Q: The target is an archaeal KEOPS complex Pcc1-like subunit: MQQQKRNDSVSLELLLEHSDSGPLSSSLITETEFTHDGDEISVILEANTFSDIRAIWNSIMRALIASEQSLVATDGGE

The starting minibinder is: SKEKREMYEAAYDILTPPVFPERMKVKLSKNGETVAILDLTKKQAEEVKAAKEAGDEGKLAELRKKYIRIYQ

Modelled complex:
């Protein structure tokens, strides 16, 4: 019997408030769709399973963490 | 069940915030119905990050139960 599709939809909504949201949101351009408004970044992830949502979440978090670390390392002025 | 375990695993991974958010809110849903919510203030996110960096698995387990709200 083939693997049966259950048409399950798992979603994750992230609302992140951060004073460096502009630069941080730039790191997401190649990773996911997002919205950026003021200090808020909003992301909606969709997948068929919780396991897949988990993988996408971890990828996004790695990008945000790397971006934040880069900002700290290069912030010598404004 | 297997799916329920995967749901808890996903919810618990969500407790790995970026460094220094002012606020982080996450809502995990299945088929349009809320399954789990996390709402971390800056201090709470720092508390989780510190426990993770210290490798304190007992503290992480405590914080997950404290900050993640699971719906049935």
């Amino acid at each position: 019997m083939q693997q049966q599709k259950r048409n399950d939809s798992v979603s994750l909504e992230l609302l992140l408030e951060h004073s460096d949201s502009g630069p941080l949101s730039s790191s997401l351009i190649t990773e996911t769709e997002f919205t950026h408004d003021g200090d808020e970044i909003s992301v909606i992830l969709e997948a068929n399973t919780f396991s897949d949502i988990r993988a996408i979440w971890n990828s996004i978090m790695r990008a945000l963490i790397a971006s934040e670390q880069s900002l700290v390392a290069t912030d010598g002025g404004e | 069940s297997k799916e329920k375990r995967e749901m808890y695993e996903a919810a618990y991974d969500i407790l790995t915030p970026p460094v220094f958010p002012e606020r982080m809110k996450v809502k995990l849903s299945k088929n349009g119905e809320t399954v789990a919510i996390l709402d971390l203030t800056k201090k709470q996110a720092e508390e989780v990050k510190a426990a993770k960096e210290a490798g304190d698995e007992g503290k992480l387990a405590e914080l997950r139960k404290k900050y993640i709200r699971i719906y049935q």

A: Every structure and binding outcome discussed here is computed, not measured.

Q: In the binder's first helix, E6 grazes target F50 and S51, E9 forms a salt bridge with target R54, and I14 rests on target W57. Evaluate E6D+E9M+I14V against the starting design.

A: It probably matches the start, which remains the incumbent. M9 lies against target R54 without the salt bridge, V14 still reaches W57, and D6 stays peripheral. Nonpolar contact may make up for the lost charge pair.

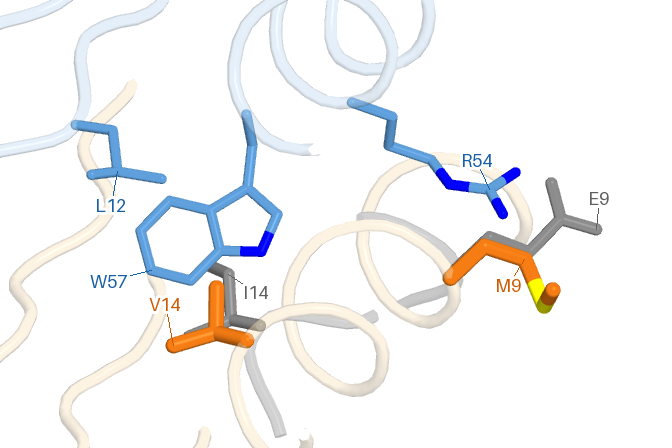
I14V and E9M beside target L12, R54 and W57, with old side chains gray, new ones orange and target residues blue. Each close-up shows one of several predicted models, with close polar atoms joined by dashes; some don't hold up in repeat predictions, and the text doesn't count them.

Q: Binder E22 pairs backbones with target E17, M24 touches target L14 and L16, and N31 hydrogen-bonds to target D8 and S9. How does E22Y+M24I+N31T look?

A: Unremarkable, with predicted binding about level. Y22 trades the pairing for hydrogen bonds to target H18 and E68, I24 keeps only L14, and T31 retains the backbone bond to S9. Gains and losses may cancel.

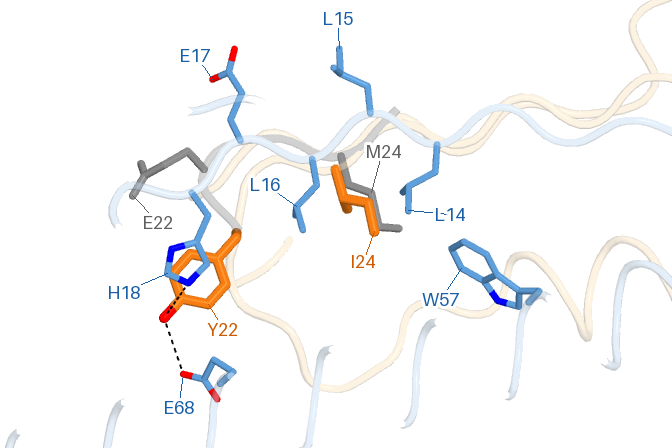
E22Y and M24I with target L14, L16, E17, H18 and E68.

Q: K25, in the binder's first strand, pairs backbones with target L15 and leans on it. Is K25I better, worse or the same?

A: Better, by prediction, and it becomes the incumbent. The contacts are unchanged, so they don't explain the gain. Isoleucine's preference for strands and for hydrophobic neighbors may help.

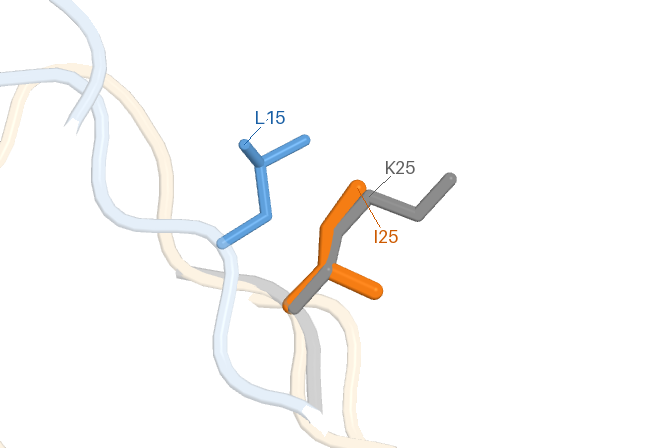
K25I beside target L15.

Q: Binder E9 makes its salt bridge to target R54 from within a helix. Say whether E9P raises binding.

A: It doesn't; predicted binding falls. P9 hardly reaches R54, and binder D13 loses its hydrogen bond to target N58. Since methionine is tolerated here, proline's disturbance of the helix is a likelier cause than the missing charge.

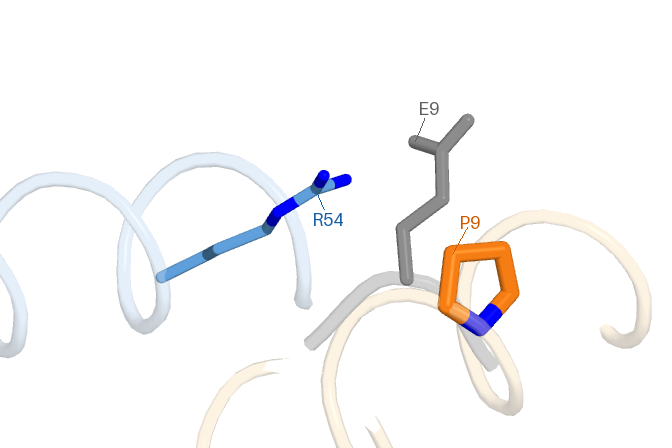
E9P beside target R54.

Q: In the binder's loop, P18 touches target M61, L64 and I65, and V19 touches target L16, H18 and E68. Evaluate E9P+P18V+V19I, which also replaces that partner of R54.

A: It probably underperforms the incumbent. P9 has no lasting target contact, V18 keeps only I65, and I19 meets L16, L64, I65 and E68. E9P is harmful alone, so the loop substitutions need not be at fault.

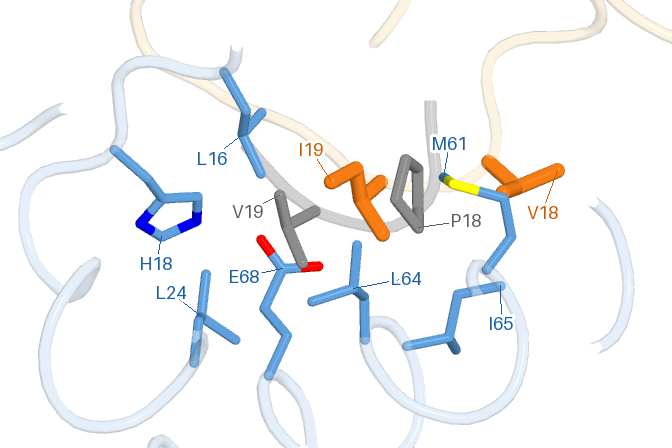
V19I and P18V with target L16, M61, L64, I65 and E68.

Q: Binder L28 and K30 lie against target F50, while K30 and E9 form salt bridges with target D8 and R54, respectively. How does E9L+L28R+K30D look?

A: Very poor; predicted binding deteriorates sharply. R28 and D30 both leave F50, and L9 only brushes R54. Putting charge on a hydrophobic patch and an acid near target D8 could both hurt, though neither is isolated.

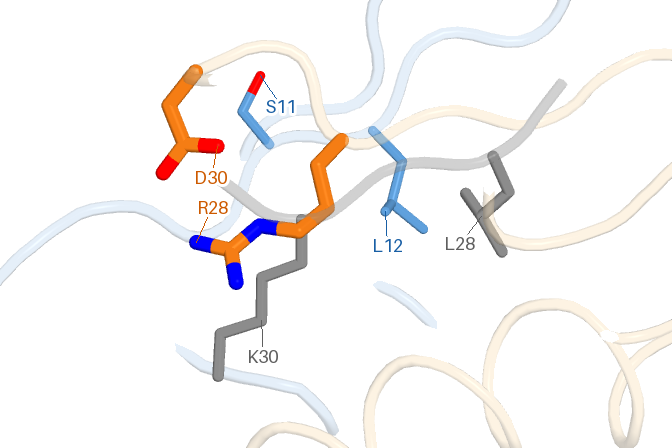
L28R and K30D with target S11 and L12, the old binder overlaid on the new pose.

Q: Binder P17 has no stable target contact, P18 sits on target M61, L64 and I65, and V19 on target L16, H18 and E68. Is P17N+P18V+V19I better, worse or the same?

A: Better in the predictions, and all three carry forward. N17 reaches target I65, V18 makes only glancing contact, and I19 adds target M61, L64 and I65 to valine's partners. Isoleucine plausibly fills this hydrophobic patch more fully, and removing the prolines may let the loop settle, but the credit belongs to the set.

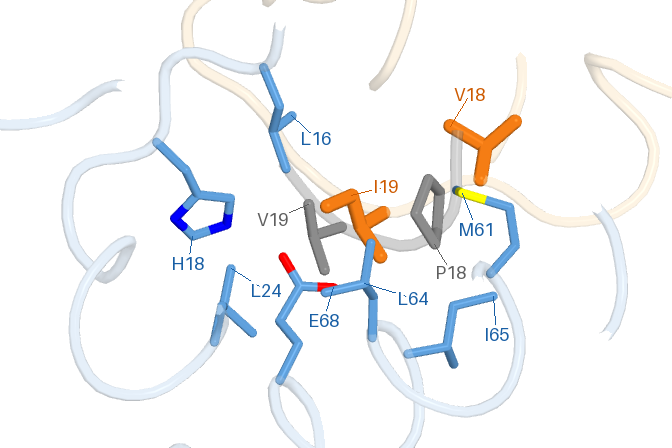
V19I and P18V among target L16, H18, M61, L64, I65 and E68.

Q: Binder F20 rests on target E68, with backbone hydrogen bonds to it and H18. P21 skims target L16, E17 and H18, and R64, in the binder's third helix, is outside the interface. Say whether F20S+P21A+R64A raises binding.

A: It does, as modelled, giving a new incumbent. S20 keeps the backbone bonds, A21 settles against target H18, and A64 stays uninvolved. Binder I14 gains target L12, while N17 loses I65 and I19 loses M61. A less bulky, less constrained loop may fit better, although R64A could also contribute.

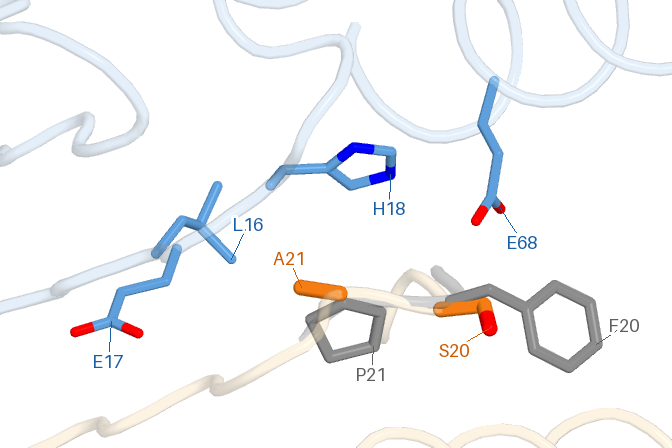
F20S and P21A with target L16, E17, H18 and E68.

Q: Binder M7 touches target F50, N17 now hydrogen-bonds to target N58 and touches M61, and E22 bonds to the backbone of target E17 and S19. Evaluate M7L+N17G+E22P.

A: It probably underperforms the incumbent by a wide margin. L7 keeps F50, but G17 and P22 make only faint contact. Glycine has no side chain to offer N58, and proline lacks the amide hydrogen used in strand pairing, so either could explain the drop.

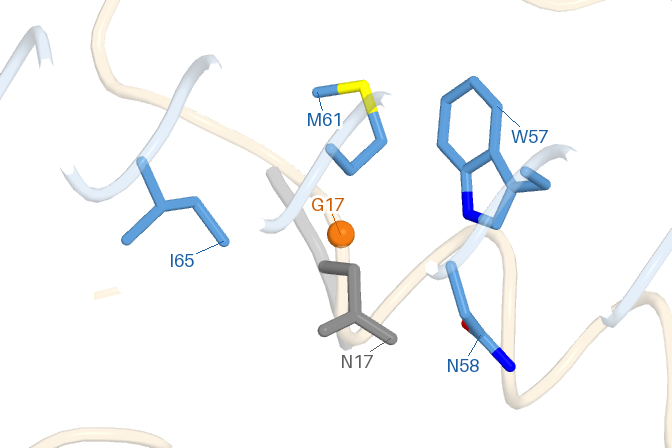
N17G with target W57, N58, M61 and I65.

Q: Binder I25 pairs with target L15 and lies against it. How does the reversion I25K look?

A: Unremarkable, with predicted binding about unchanged, so I25 stays. K25 keeps the backbone bond but not the packing. Isoleucine's earlier advantage may depend on the surrounding sequence.

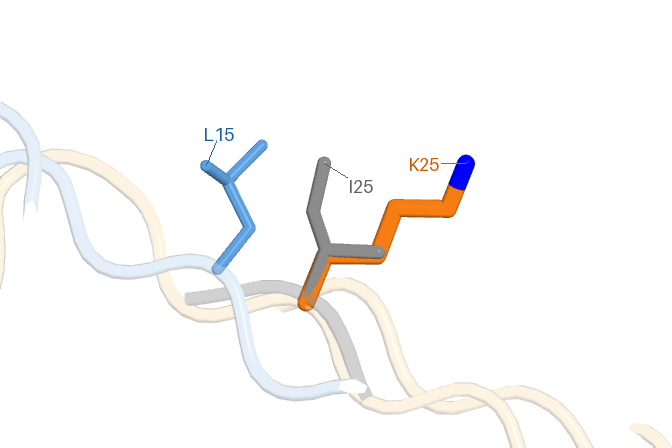
I25K beside target L15.

Q: Along the binder's strand, E22 and K27 pair with target E17 and E13, and V26 nestles against target L12 and W57. Is E22L+V26K+K27N better, worse or the same?

A: Far worse, by prediction. No reliable bound arrangement emerges, so new contacts can't be described. Lysine at the hydrophobic site of V26 is a natural suspect, but it isn't tested alone.

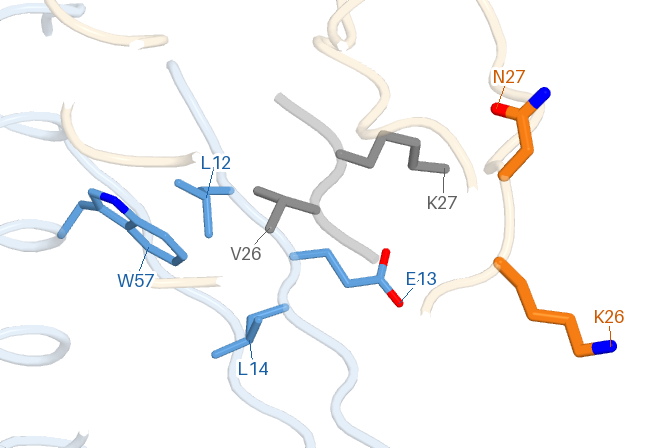
V26K and K27N with target L12, E13, L14 and W57, the variant overlaid on the earlier design's pose.

Q: Binder D13 forms a salt bridge with target R54 and hydrogen bonds with W57 and N58. E6 grazes target F50 and S51, and N31 bonds to target D8 and S9. Say whether E6D+D13T+N31M raises binding.

A: It doesn't; computed binding is flat. T13 hydrogen-bonds to R54, M31 keeps the backbone pairing with S9, and D6 remains marginal. A small polar residue seems able to stand in for aspartate at position 13.

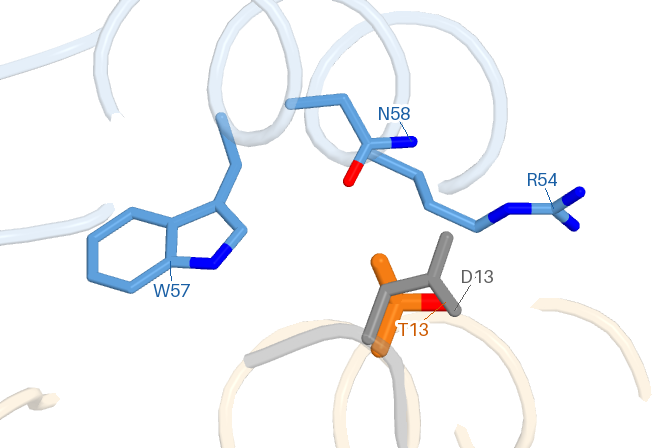
D13T with target R54, W57 and N58.

Q: Binder L28 and K30 both contact target F50, which E6 only brushes. Evaluate E6R+L28F+K30A.

A: It probably underperforms the incumbent. F28 touches target L12 and F50, but A30 leaves F50, R6 finds no steady partner, and binder E9 loses target R54. Lost lysine packing, a bulky ring or added positive charge near R54 might be responsible.

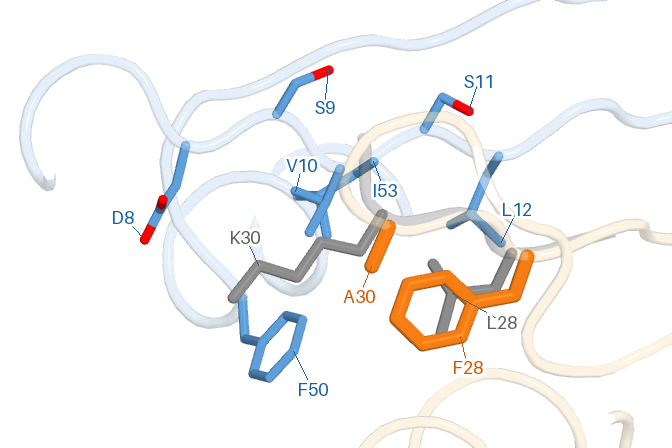
L28F and K30A with target S9, V10, L12 and F50.

Q: Binder K27 pairs backbones with target E13. How does K27T look?

A: Unremarkable; expected binding holds steady. T27 makes the same bond, suggesting that the backbone matters more here than the charge.

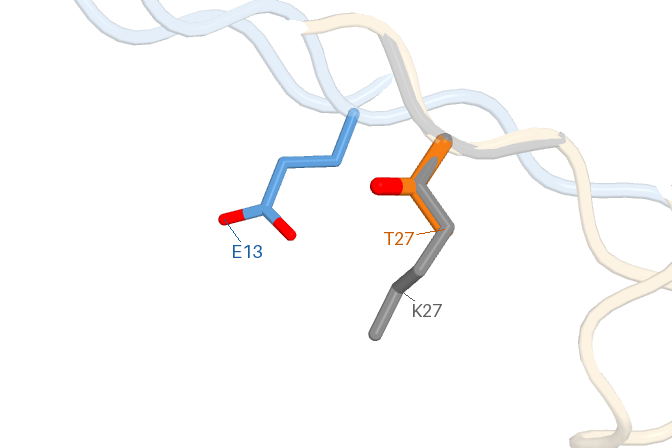
K27T beside target E13.

Q: Binder S20 makes backbone hydrogen bonds to target H18 and E68. Is S20E better, worse or the same?

A: About the same, as predicted. E20 keeps both bonds despite bringing like charge near E68, and binder M24 loses target M61. The flexible side chain may limit the repulsion.

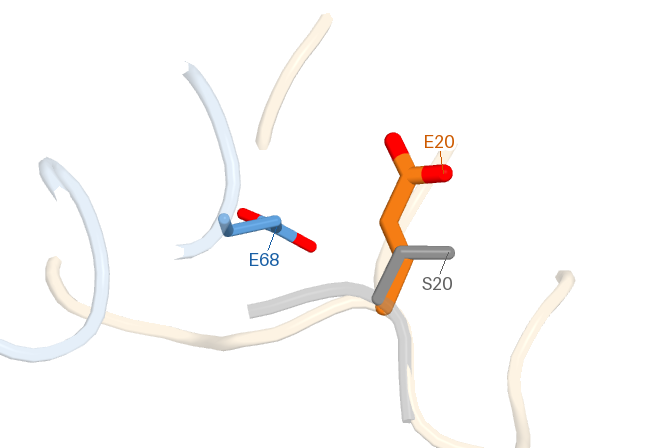
S20E beside target E68.

Q: Binder D13 engages target R54, W57 and N58, E22 engages target E17 and S19, and N31 engages target D8 and S9. Say whether D13Y+E22N+N31T raises binding.

A: It doesn't; it greatly lowers predicted binding. Y13 lies across the same residues, but target R54 loses its salt bridges to both D13 and E9. N22 and T31 keep their backbone pairing while losing the bonds to S19 and D8. Since threonine is tolerated at 13, tyrosine's bulk may be the trouble, though the other substitutions could contribute.

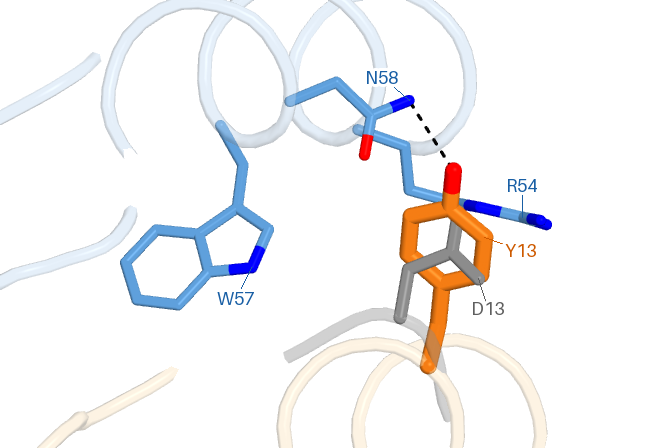
D13Y with target R54, W57 and N58.

Q: Returning to binder S20 and its backbone bonds to target H18 and E68, evaluate S20H.

A: It probably underperforms the incumbent. H20 keeps those bonds and adds packing and a hydrogen bond with E68, so the contacts don't explain the decline. Given the earlier phenylalanine, rings may suit this position less well.

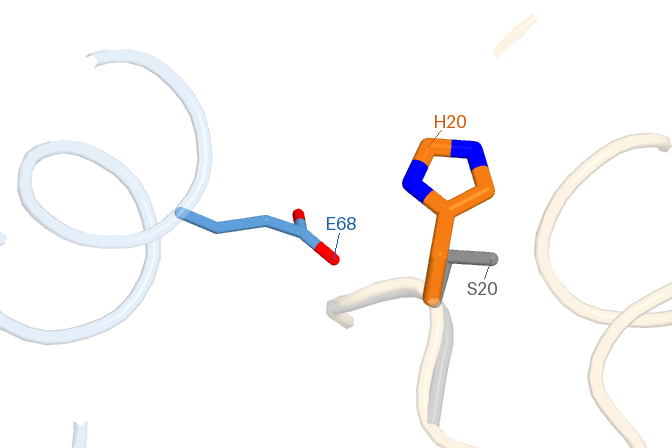
S20H beside target E68.

Q: Binder M7 touches target F50, I19 sits among target L16, L64, I65 and E68, and E22 pairs with target E17. How does M7V+I19L+E22M look?

A: Very poor; modelled binding drops steeply. V7 and L19 keep those partners, but M22 abandons the pairing for target L16, H18 and L24, and binder E9 loses target R54. Methionine may pull the strand's end out of place, although the Y22 variant loses the same pairing without penalty.

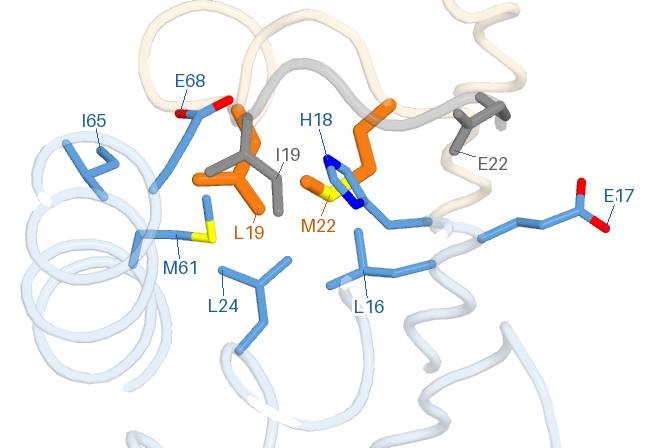
I19L and E22M with target L16, E17, H18, L24, M61 and I65.

Q: Binder N31, just past the strand, hydrogen-bonds to target D8 and S9. Is N31S better, worse or the same?

A: About the same in the predictions, so N31 stays. S31 keeps the pairing with S9 and bonds to the backbone of target N7, apparently an even exchange.

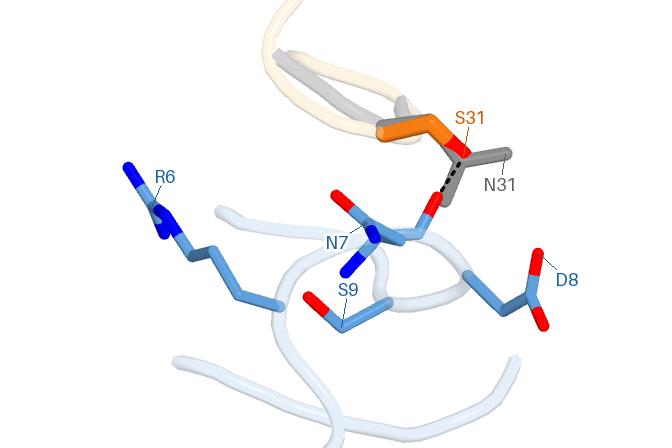
N31S with target R6, N7, D8 and S9.

Q: Which design is best overall?

A: The incumbent carrying P17N+P18V+V19I+F20S+P21A+K25I+R64A. It is predicted to bind far better than the start, with a confidently modelled interface.

Its sequence is: SKEKREMYEAAYDILTNVISAERMIVKLSKNGETVAILDLTKKQAEEVKAAKEAGDEGKLAELAKKYIRIYQ

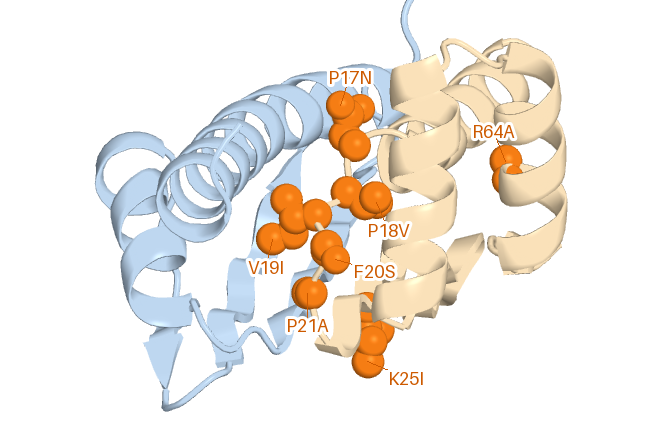
The final complex, with the target pale blue, the binder pale orange and side chains that differ from the start as orange spheres.

Q: What does this target want from a binder?

A: The predictions favor a strand that pairs with the target's backbone from S9 to E17, through binder positions 22, 23, 25, 27, 29 and 31. Side chains can vary at 27 and 31, and isoleucine at 25 does at least as well as lysine. Hydrophobic M24, V26 and L28, with M7 and I14 from the helix, cover target L12, L14, L16, F50 and W57.

They also favor an intact helix presenting E9 and D13 to target R54, though methionine at 9 or threonine at 13 is tolerated. The preferred loop has shed its prolines, with N17 at target N58, I19 against target L16, L64 and I65, serine or glutamate at 20, and alanine at 21.

Proline at binder position 9 and histidine at 20 are each disfavored alone. On the less certain evidence of combined substitutions, the predictions also favor avoiding charge at 26 and 28, bulk at 13 and glycine at 17, and keeping E22 and K30.